# Design review of a nanobody against a DUF5615 domain-containing protein

The target was a DUF5615 domain-containing protein: MKLLLDENLEAAILRGLLRLSPGLDVVRVVDVGLAGAPDQAVLAWAAEQGRVVVSRDRATMSLEAARRIESGEPMPGLLLIRRRASVGEVLRALELILACAQEGELEGVIEYIPF

The starting nanobody, numbered sequentially along its chain, was: QVQLVETGGGLVQPGGSLRLSCTASGFTFRRYRMYWVRQAPGKGLEWLSGIPFLGIPTSYARSVKGRFTISRDNAKNTLYLQMNSLQPDDTAVYFCVKDNPYSPYEDGLDYWGQGTQVTVSS

In silico complex, binder last:
């Protein structure tokens, strides 16, 4: 599974992910030249790269993901962090997904984490 | 067309058990969080349980935790609710509900089944 971390996620999330899964293919929006990019561009790039997006942007990101699903465009997955979720709760949910989800299983999935 | 069909309701004695099933069609079932909700006679809706696309972890209202178990079989497009230790105040219409992932609220309720009646009576 490949991840794309949206802008403004806590640095501890990235550090925790790499500690839990040292070989994880994870990049940040800011590190791939998409800082400040509109949600449509972030999701399009993620789809081209086959990456599941992790974001706190519950409003506009979810609407753009839904548009892609409805139009039949690729949407590898969107994981939305709940408003009051701690870093630890987010990491436990991501660990579960990384351990249990099969390749492509998040295609067309929009899901809040923690569960 | 989205369709959710609940079965397995009926009359049961206090302390008894029932298993509800909900067969889904018209959408890609495996992609969506699912819920069970009930409505007792003359009362409002009560959220009971939820299950994410992975099937784990499951969540429960305090009123049913330890007695009810939600599960899903994505290959059969079916959601289940195992209800144990049933009591008269569990009497209600039970609904299978599909998540609305487009909702600005974190637990959106999208499409509802017709419901199945559960009656717990001596």
């Amino acid at each position: 599974m490949k991840l794309l971390l949206d802008e403004n996620l806590e640095a501890a999330i990235l550090r925790g992910l790499l500690r839990l899964s040292p070989g994880l293919d994870v990049v940040r929006v800011v590190d791939v030249g998409l800082a400040g990019a509109p949600d449509q561009a972030v999701l399009a790039w993620a789809a081209e790269q086959g990456r599941v997006v992790v974001s706190r942007d519950r409003a506009t990101m979810s609407l753009e993901a839904a548009r892609r699903i409805e139009s039949g465009e690729p949407m590898p997955g969107l994981l939305l962090i709940r408003r009051r979720a701690s870093v630890g709760e987010v990491l436990r949910a991501l660990e579960l997904i990384l351990a249990c989800a099969q390749e492509g299983e998040l295609e067309g999935v929009i899901e809040y984490i923690p569960f | 067309q989205v369709q959710l069909v609940e079965t397995g309701g009926g009359l049961v004695q206090p302390g008894g058990s029932l298993r509800l099933s909900c067969t889904a069609s018209g959408f890609t079932f495996r992609r969506y969080r699912m819920y069970w909700v009930r409505q007792a006679p003359g009362k409002g809706l009560e959220w009971l349980s939820g299950i994410p696309f992975l099937g784990i972890p499951t969540s429960y209202a305090r009123s049913v935790k330890g007695r009810f178990t939600i599960s899903r079989d994505n290959a059969k497009n079916t959601l289940y609710l195992q209800m144990n230790s049933l009591q008269p105040d569990d009497t209600a219409v039970y609904f299978c509900v599909k998540d609305n992932p487009y909702s600005p609220y974190e637990d959106g309720l999208d499409y509802w089944g017709q419901g199945t009646q559960v009656t717990v009576s001596s």

All structures and shifts in binding described here were computed, and none was measured.

## Round 1

Changing R to A at position 33, in CDR1, greatly weakened the predicted interaction relative to the starting design. The arginine had formed a salt bridge with target E111 and rested against target F115, although it also lay near the like charge of target R82. Alanine could supply neither charge nor reach, and the variant could not be placed reliably. The starting design remained the parent sequence.

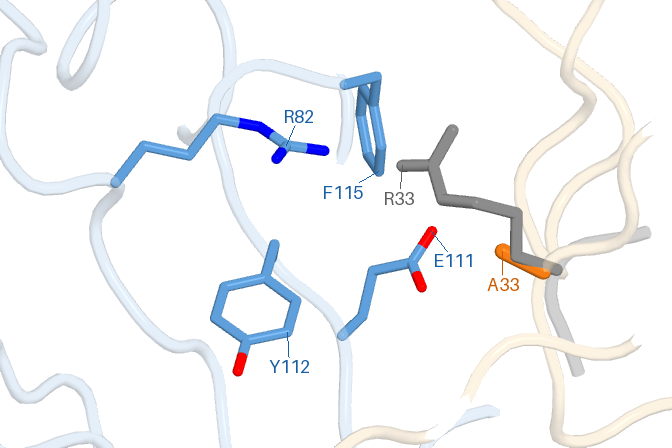
R to A at position 33, with the old side chain in gray, the new one in orange, and target R82, E111, Y112 and F115 in blue. Only one of the repeated predictions is pictured each time, with dashes for its possible hydrogen bonds; the text goes by what most predictions agree on, which may be fewer bonds.

## Round 2

A variant with Y to F at position 105, in CDR3, was compared with the parent sequence, and its predicted binding was about equal. Either ring only grazed target Y112, so the hydroxyl apparently contributed little. The change was not kept.

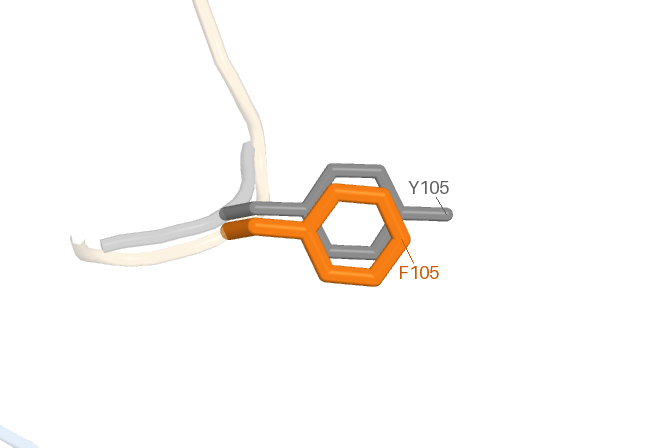
Y to F at position 105, with no target residue near enough to show.

## Round 3

Two CDR3 changes, Y to E at position 102 and E to M at position 106, brought a large loss in predicted affinity. Binder Y102 had lain against target A66 and I110 and hydrogen-bonded to target E70. Binder E106 had formed salt bridges with target R58 and R82 and a hydrogen bond to the backbone of target R83. No dependable binding arrangement emerged, and either change could have been responsible.

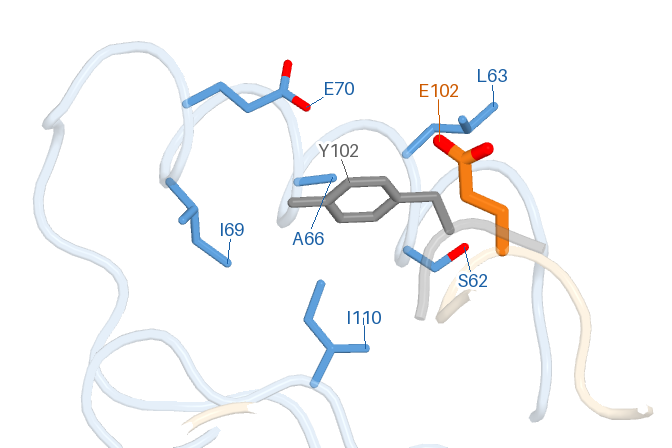
Y to E at position 102, near target A66, E70 and I110.

## Round 4

Introducing P to N at position 52, in CDR2, produced a decline in predicted binding. The proline had sat against target F115, whereas the variant's placement was uncertain. A polar, more flexible asparagine probably suited that aromatic surface less well.

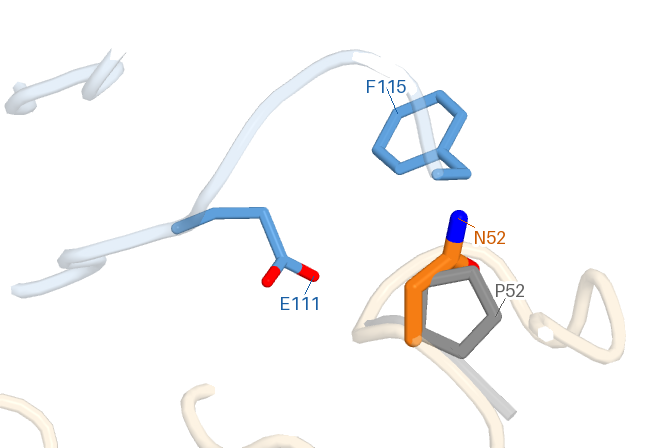
P to N at position 52, beside target E111 and F115.

## Round 5

With R to Y at position 30, in CDR1, the modelled interaction lost much of its strength. The arginine had hydrogen-bonded to the backbone of target E105. A stiff ring may have been unable to reach that loop in the same way, though the variant gave no trustworthy structure to check.

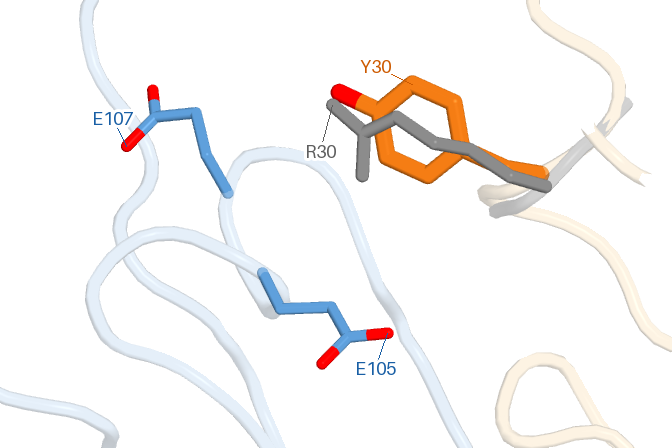
R to Y at position 30, near target E105 and E107.

## Round 6

The variant carrying P to R at position 101, in CDR3, was predicted to bind worse than the parent sequence. Proline had made a nonpolar contact with target I110, and the variant found no convincing fit. A long, positive side chain was plausibly unwelcome between that isoleucine and nearby target R82.

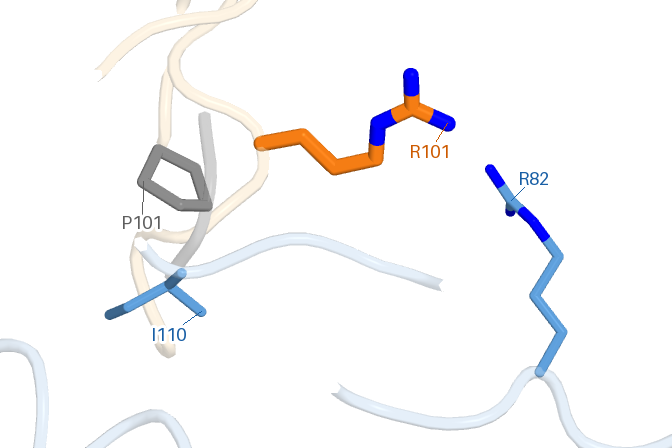
P to R at position 101, with target R82 and I110.

## Round 7

Pairing I to K at position 56, in CDR2, with E to F at position 106 gave a large drop in computed affinity. Binder I56 had touched L96 on a target helix, while binder E106 had paired with target R58 and R82. The changes put charge at a nonpolar contact and removed it from a charged one. The complex could not be modelled with confidence, and their effects could not be separated.

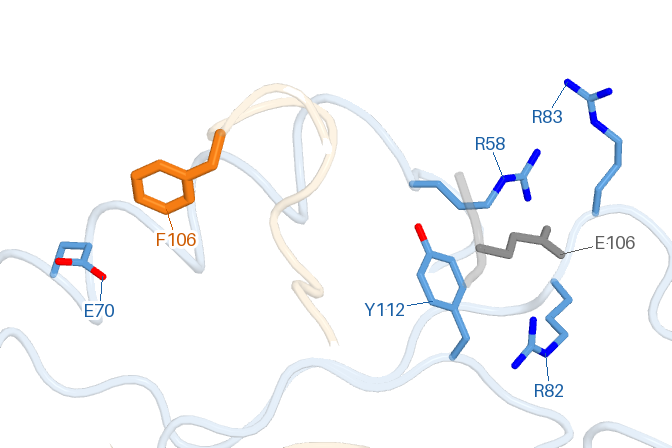
E to F at position 106, with the variant overlaid on the earlier design's pose near target R58, R82, R83 and Y112.

## Round 8

Introducing D to N at position 99, in CDR3, improved predicted binding. The aspartate had sat close to target E111, placing two negative charges together. Asparagine, similar in size but neutral, made no persistent target contact, so the gain probably came from relieving repulsion. This variant became the parent sequence.

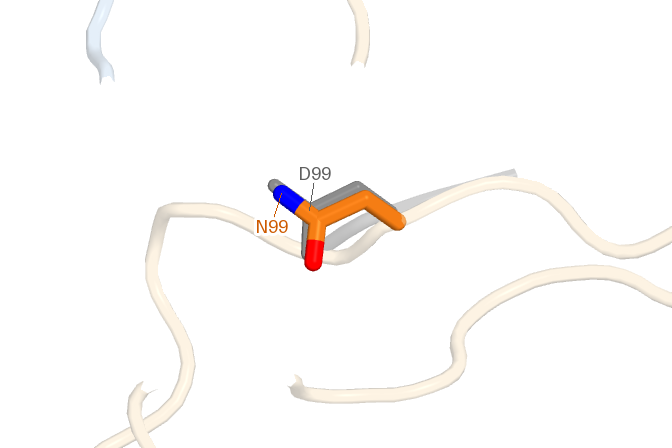
D to N at position 99, with no target residue close enough to draw.

## Round 9

The predicted interaction weakened with D to T at position 107, in CDR3. This aspartate had formed a salt bridge with target R82, and threonine held no lasting contact in its place. Unlike the acid at binder position 99, it had faced a complementary charge, which likely explained the cost of removing it. Binder D107 was retained.

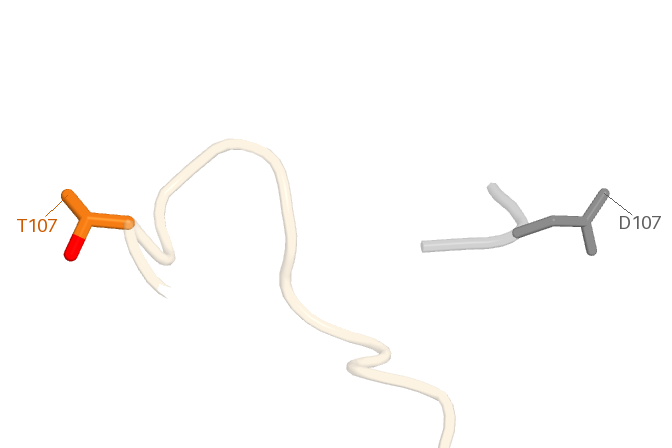
D to T at position 107, with the old binder overlaid on the new pose and no target residue near enough to show.

## Round 10

A variant combining Y to D at position 105 with E to P at position 106 was assessed, and its predicted binding was worse. Neither residue at binder position 105 engaged the target steadily. Binder P106 still touched target Y112 but lacked the glutamate's salt bridges to target R58 and R82 and its hydrogen bond to the target R83 backbone. Those losses suggested a cause, although this round did not isolate it. The pair was dropped.

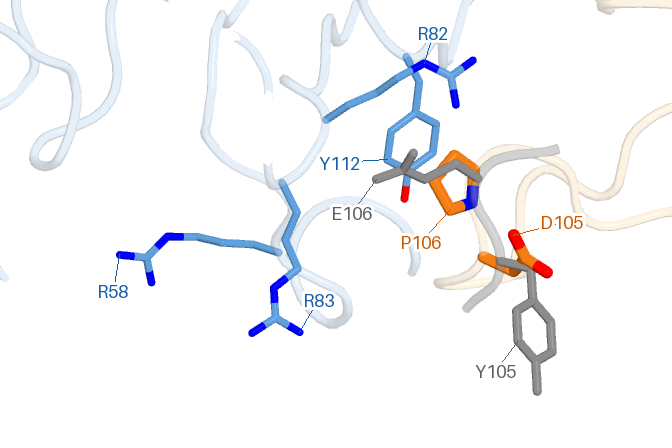
E to P at position 106 and Y to D at position 105, with target R58, R82, R83 and Y112.

## Round 11

Together, T to I at position 28, in CDR1, and Y to D at position 105 gave a gain in predicted affinity. Neither position held a stable target contact before or after, so the contacts did not explain the result, and neither change could be credited alone. Both entered the parent sequence, alongside N99.

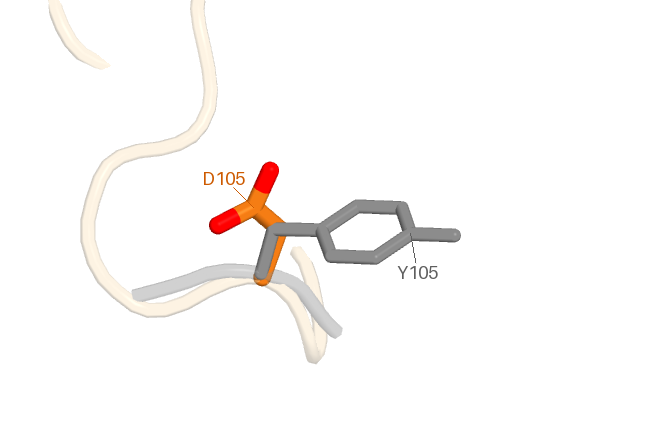
Y to D at position 105, with no target residue within drawing range.

## Round 12

Introducing E to P at position 106 by itself caused a steep decline in predicted binding. Again the bonds to target R58, R82 and R83 disappeared, leaving only the contact with target Y112. Elsewhere, binder R33 lost its packing against target E111, and binder F53 its packing against target F115. The glutamate therefore seemed to help seat the other loops as well, and it stayed.

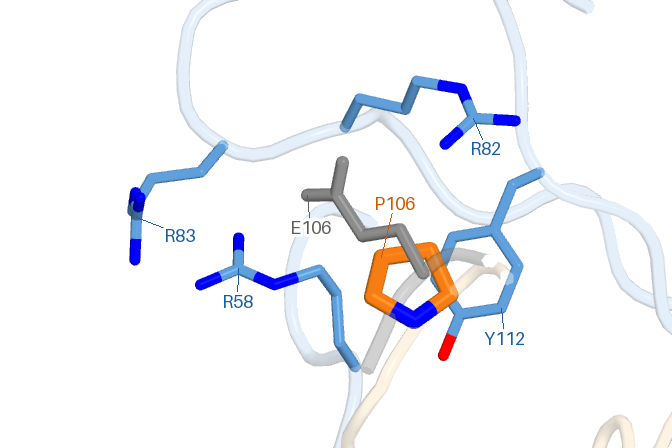
E to P at position 106, facing target R58, R82, R83 and Y112.

## Round 13

With L to I at position 54, in CDR2, the modelled interaction lost strength against the parent sequence. Leucine had nestled against target I97, C100 and A101, at the end of a helix, whereas isoleucine met target L96 and F115 instead. Since the two are equal in size and similarly nonpolar, the position of the branch probably mattered. Leucine was kept.

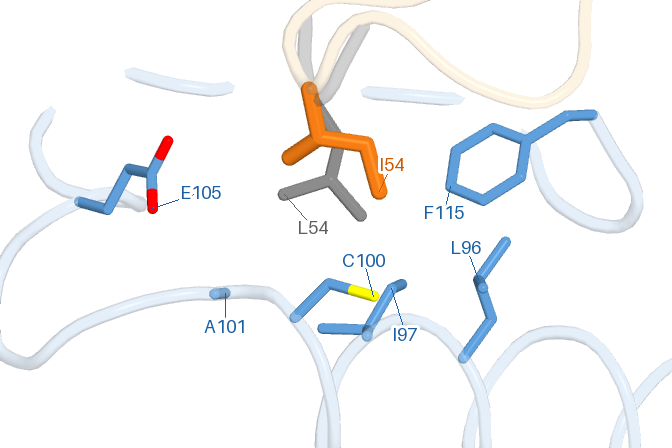
L to I at position 54, among target L96, I97, C100, A101 and F115.

## Round 14

The variant with L to T at position 54 was predicted to bind far worse than the parent sequence. It had no reliable placement on the target. Threonine branches near the backbone, as isoleucine does, but is also smaller and polar, so it was presumably an even poorer match for the patch around target I97.

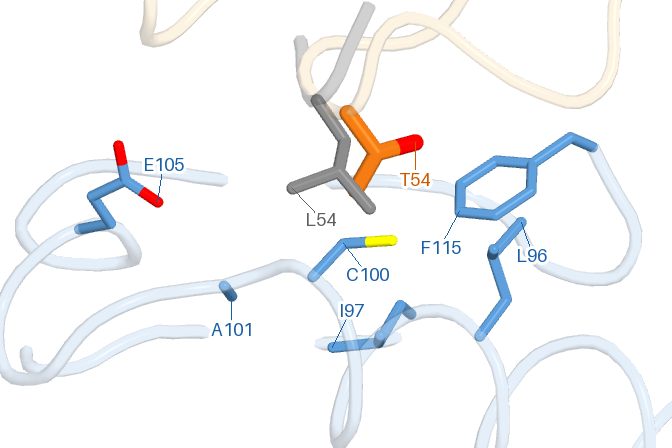
L to T at position 54, near target I97, C100 and A101.

## Round 15

Changing Y to L at position 102 yielded a gain in computed affinity. In the parent sequence, tyrosine had contacted target A66 and I110 but no longer showed its early hydrogen bond to target E70. Leucine lay against target S62 and A66, a helical turn apart, suggesting that a smaller aliphatic group fitted this face better. The change was carried forward.

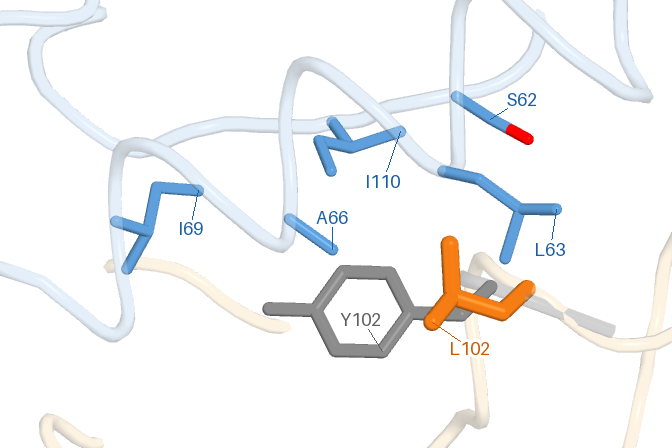
Y to L at position 102, with target S62, L63, A66, I69 and I110.

## Round 16

Introducing R to Y at position 31, in CDR1, with P to L at position 101 led to a sharp fall in predicted binding. Binder R31 had hydrogen-bonded to the backbone of target E107 and lain along target G108 and V109, while binder P101 had touched target I110. The variant's orientation was unresolved. A lost hydrogen bond, a looser CDR3 or both might have been responsible, and neither change was kept.

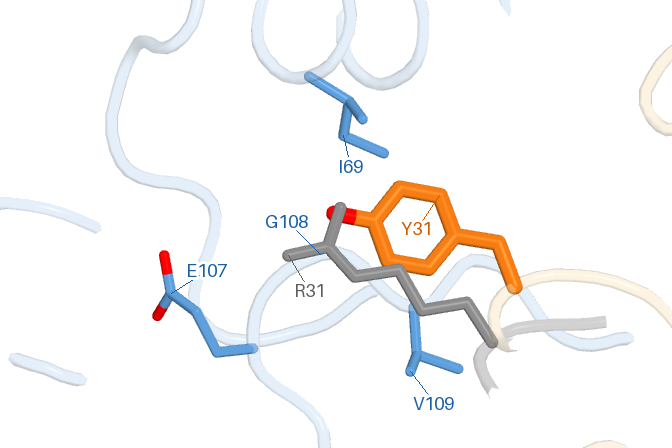
R to Y at position 31, near target I69, E107, G108 and V109.

## Round 17

The predicted interaction became much weaker with R to M at position 33. Methionine removed the positive charge near target R82, but it only brushed target E111, where arginine had both packed and formed a salt bridge. Taken with the alanine result, this suggested that the ion pair outweighed any repulsion and that length alone could not replace it.

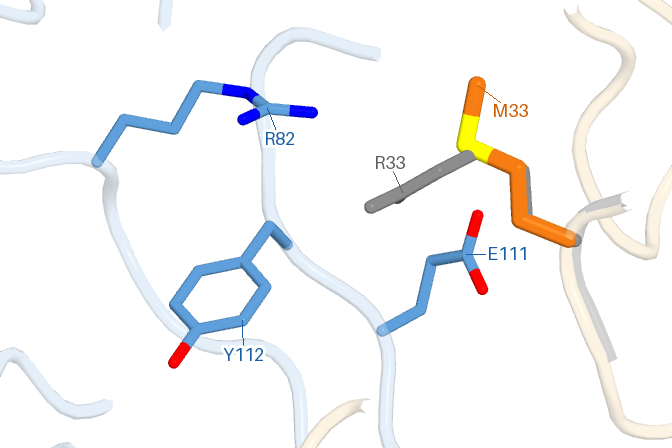
R to M at position 33, beside target R82, E111 and Y112.

## Round 18

A variant with Y to F at position 32, in CDR1, was judged about equivalent to the parent sequence in predicted binding. Neither ring made sustained contact with the target, consistent with a dispensable hydroxyl. Tyrosine stayed.

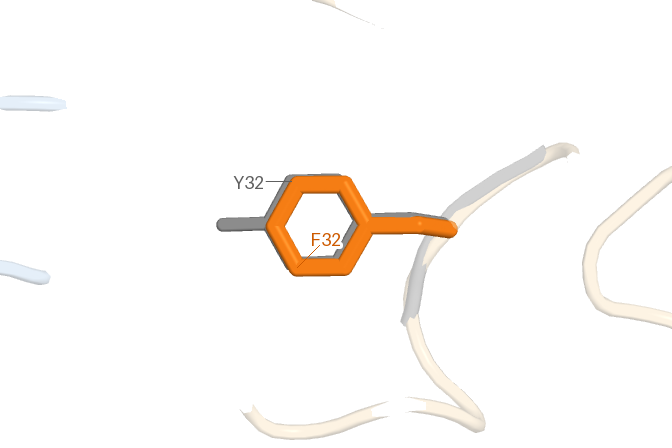
Y to F at position 32, with no target residue near enough to appear.

## Round 19

Changing E to Y at position 106 brought a large loss in predicted affinity. Glutamate had formed a salt bridge with target R82, hydrogen-bonded to the target R83 backbone and rested on target Y112. Tyrosine merely skimmed target R82, and binder R33 again lost its packing against target E111. A bulky neutral ring apparently could not stand in for the acid, and the change was discarded.

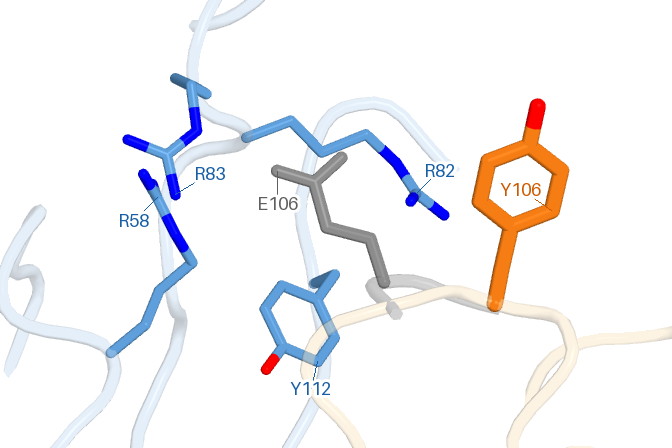
E to Y at position 106, facing target R58, R82, R83 and Y112.

## The resulting design and the target's preferences

The best design came from round 15 and was predicted to bind far better than the start, with a confidently modelled interface. It carried T to I at position 28, D to N at position 99, Y to L at position 102 and Y to D at position 105.

Its sequence was: QVQLVETGGGLVQPGGSLRLSCTASGFIFRRYRMYWVRQAPGKGLEWLSGIPFLGIPTSYARSVKGRFTISRDNAKNTLYLQMNSLQPDDTAVYFCVKNNPLSPDEDGLDYWGQGTQVTVSS

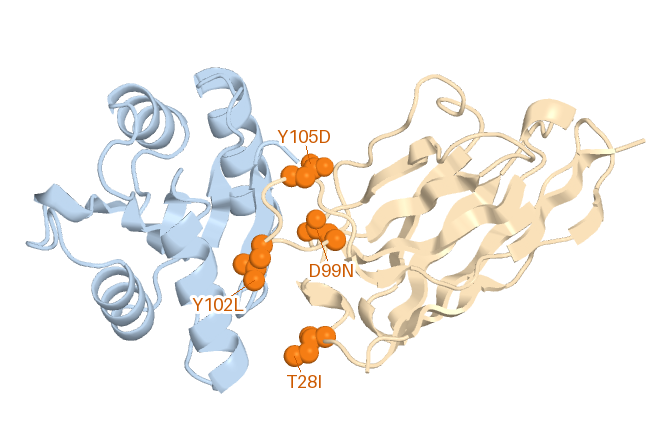
The whole final complex, with the target in pale blue, the binder in pale orange and side chains that differ from the start as orange spheres.

The predictions favored complementary charges: binder R33 against target E111, and binder E106 and D107 against target R82. Near target E111, they preferred neutral asparagine to aspartate at binder position 99. Binder R31 held the backbone of target E107, although it was never changed alone.

Around these polar contacts, the predictions favored well-fitted nonpolar side chains: binder P52 on target F115, binder L54 on target I97, C100 and A101, and binder L102 on target S62 and A66. Binder F53, I56, P57 and P101 added packing, but their individual worth was untested. Binder positions 32 and 105 tolerated losing a hydroxyl, and the benefit of I28 and D105 was seen only as a pair.

The changes to avoid, by these predictions, were removing the charge at binder position 33, 106 or 107, branching close to the backbone at 54, and putting polar or charged residues in place of the prolines at 52 and 101. Tyrosine in place of binder R30 was also strongly disfavored, even though that arginine's hydrogen bond was absent from the final interface.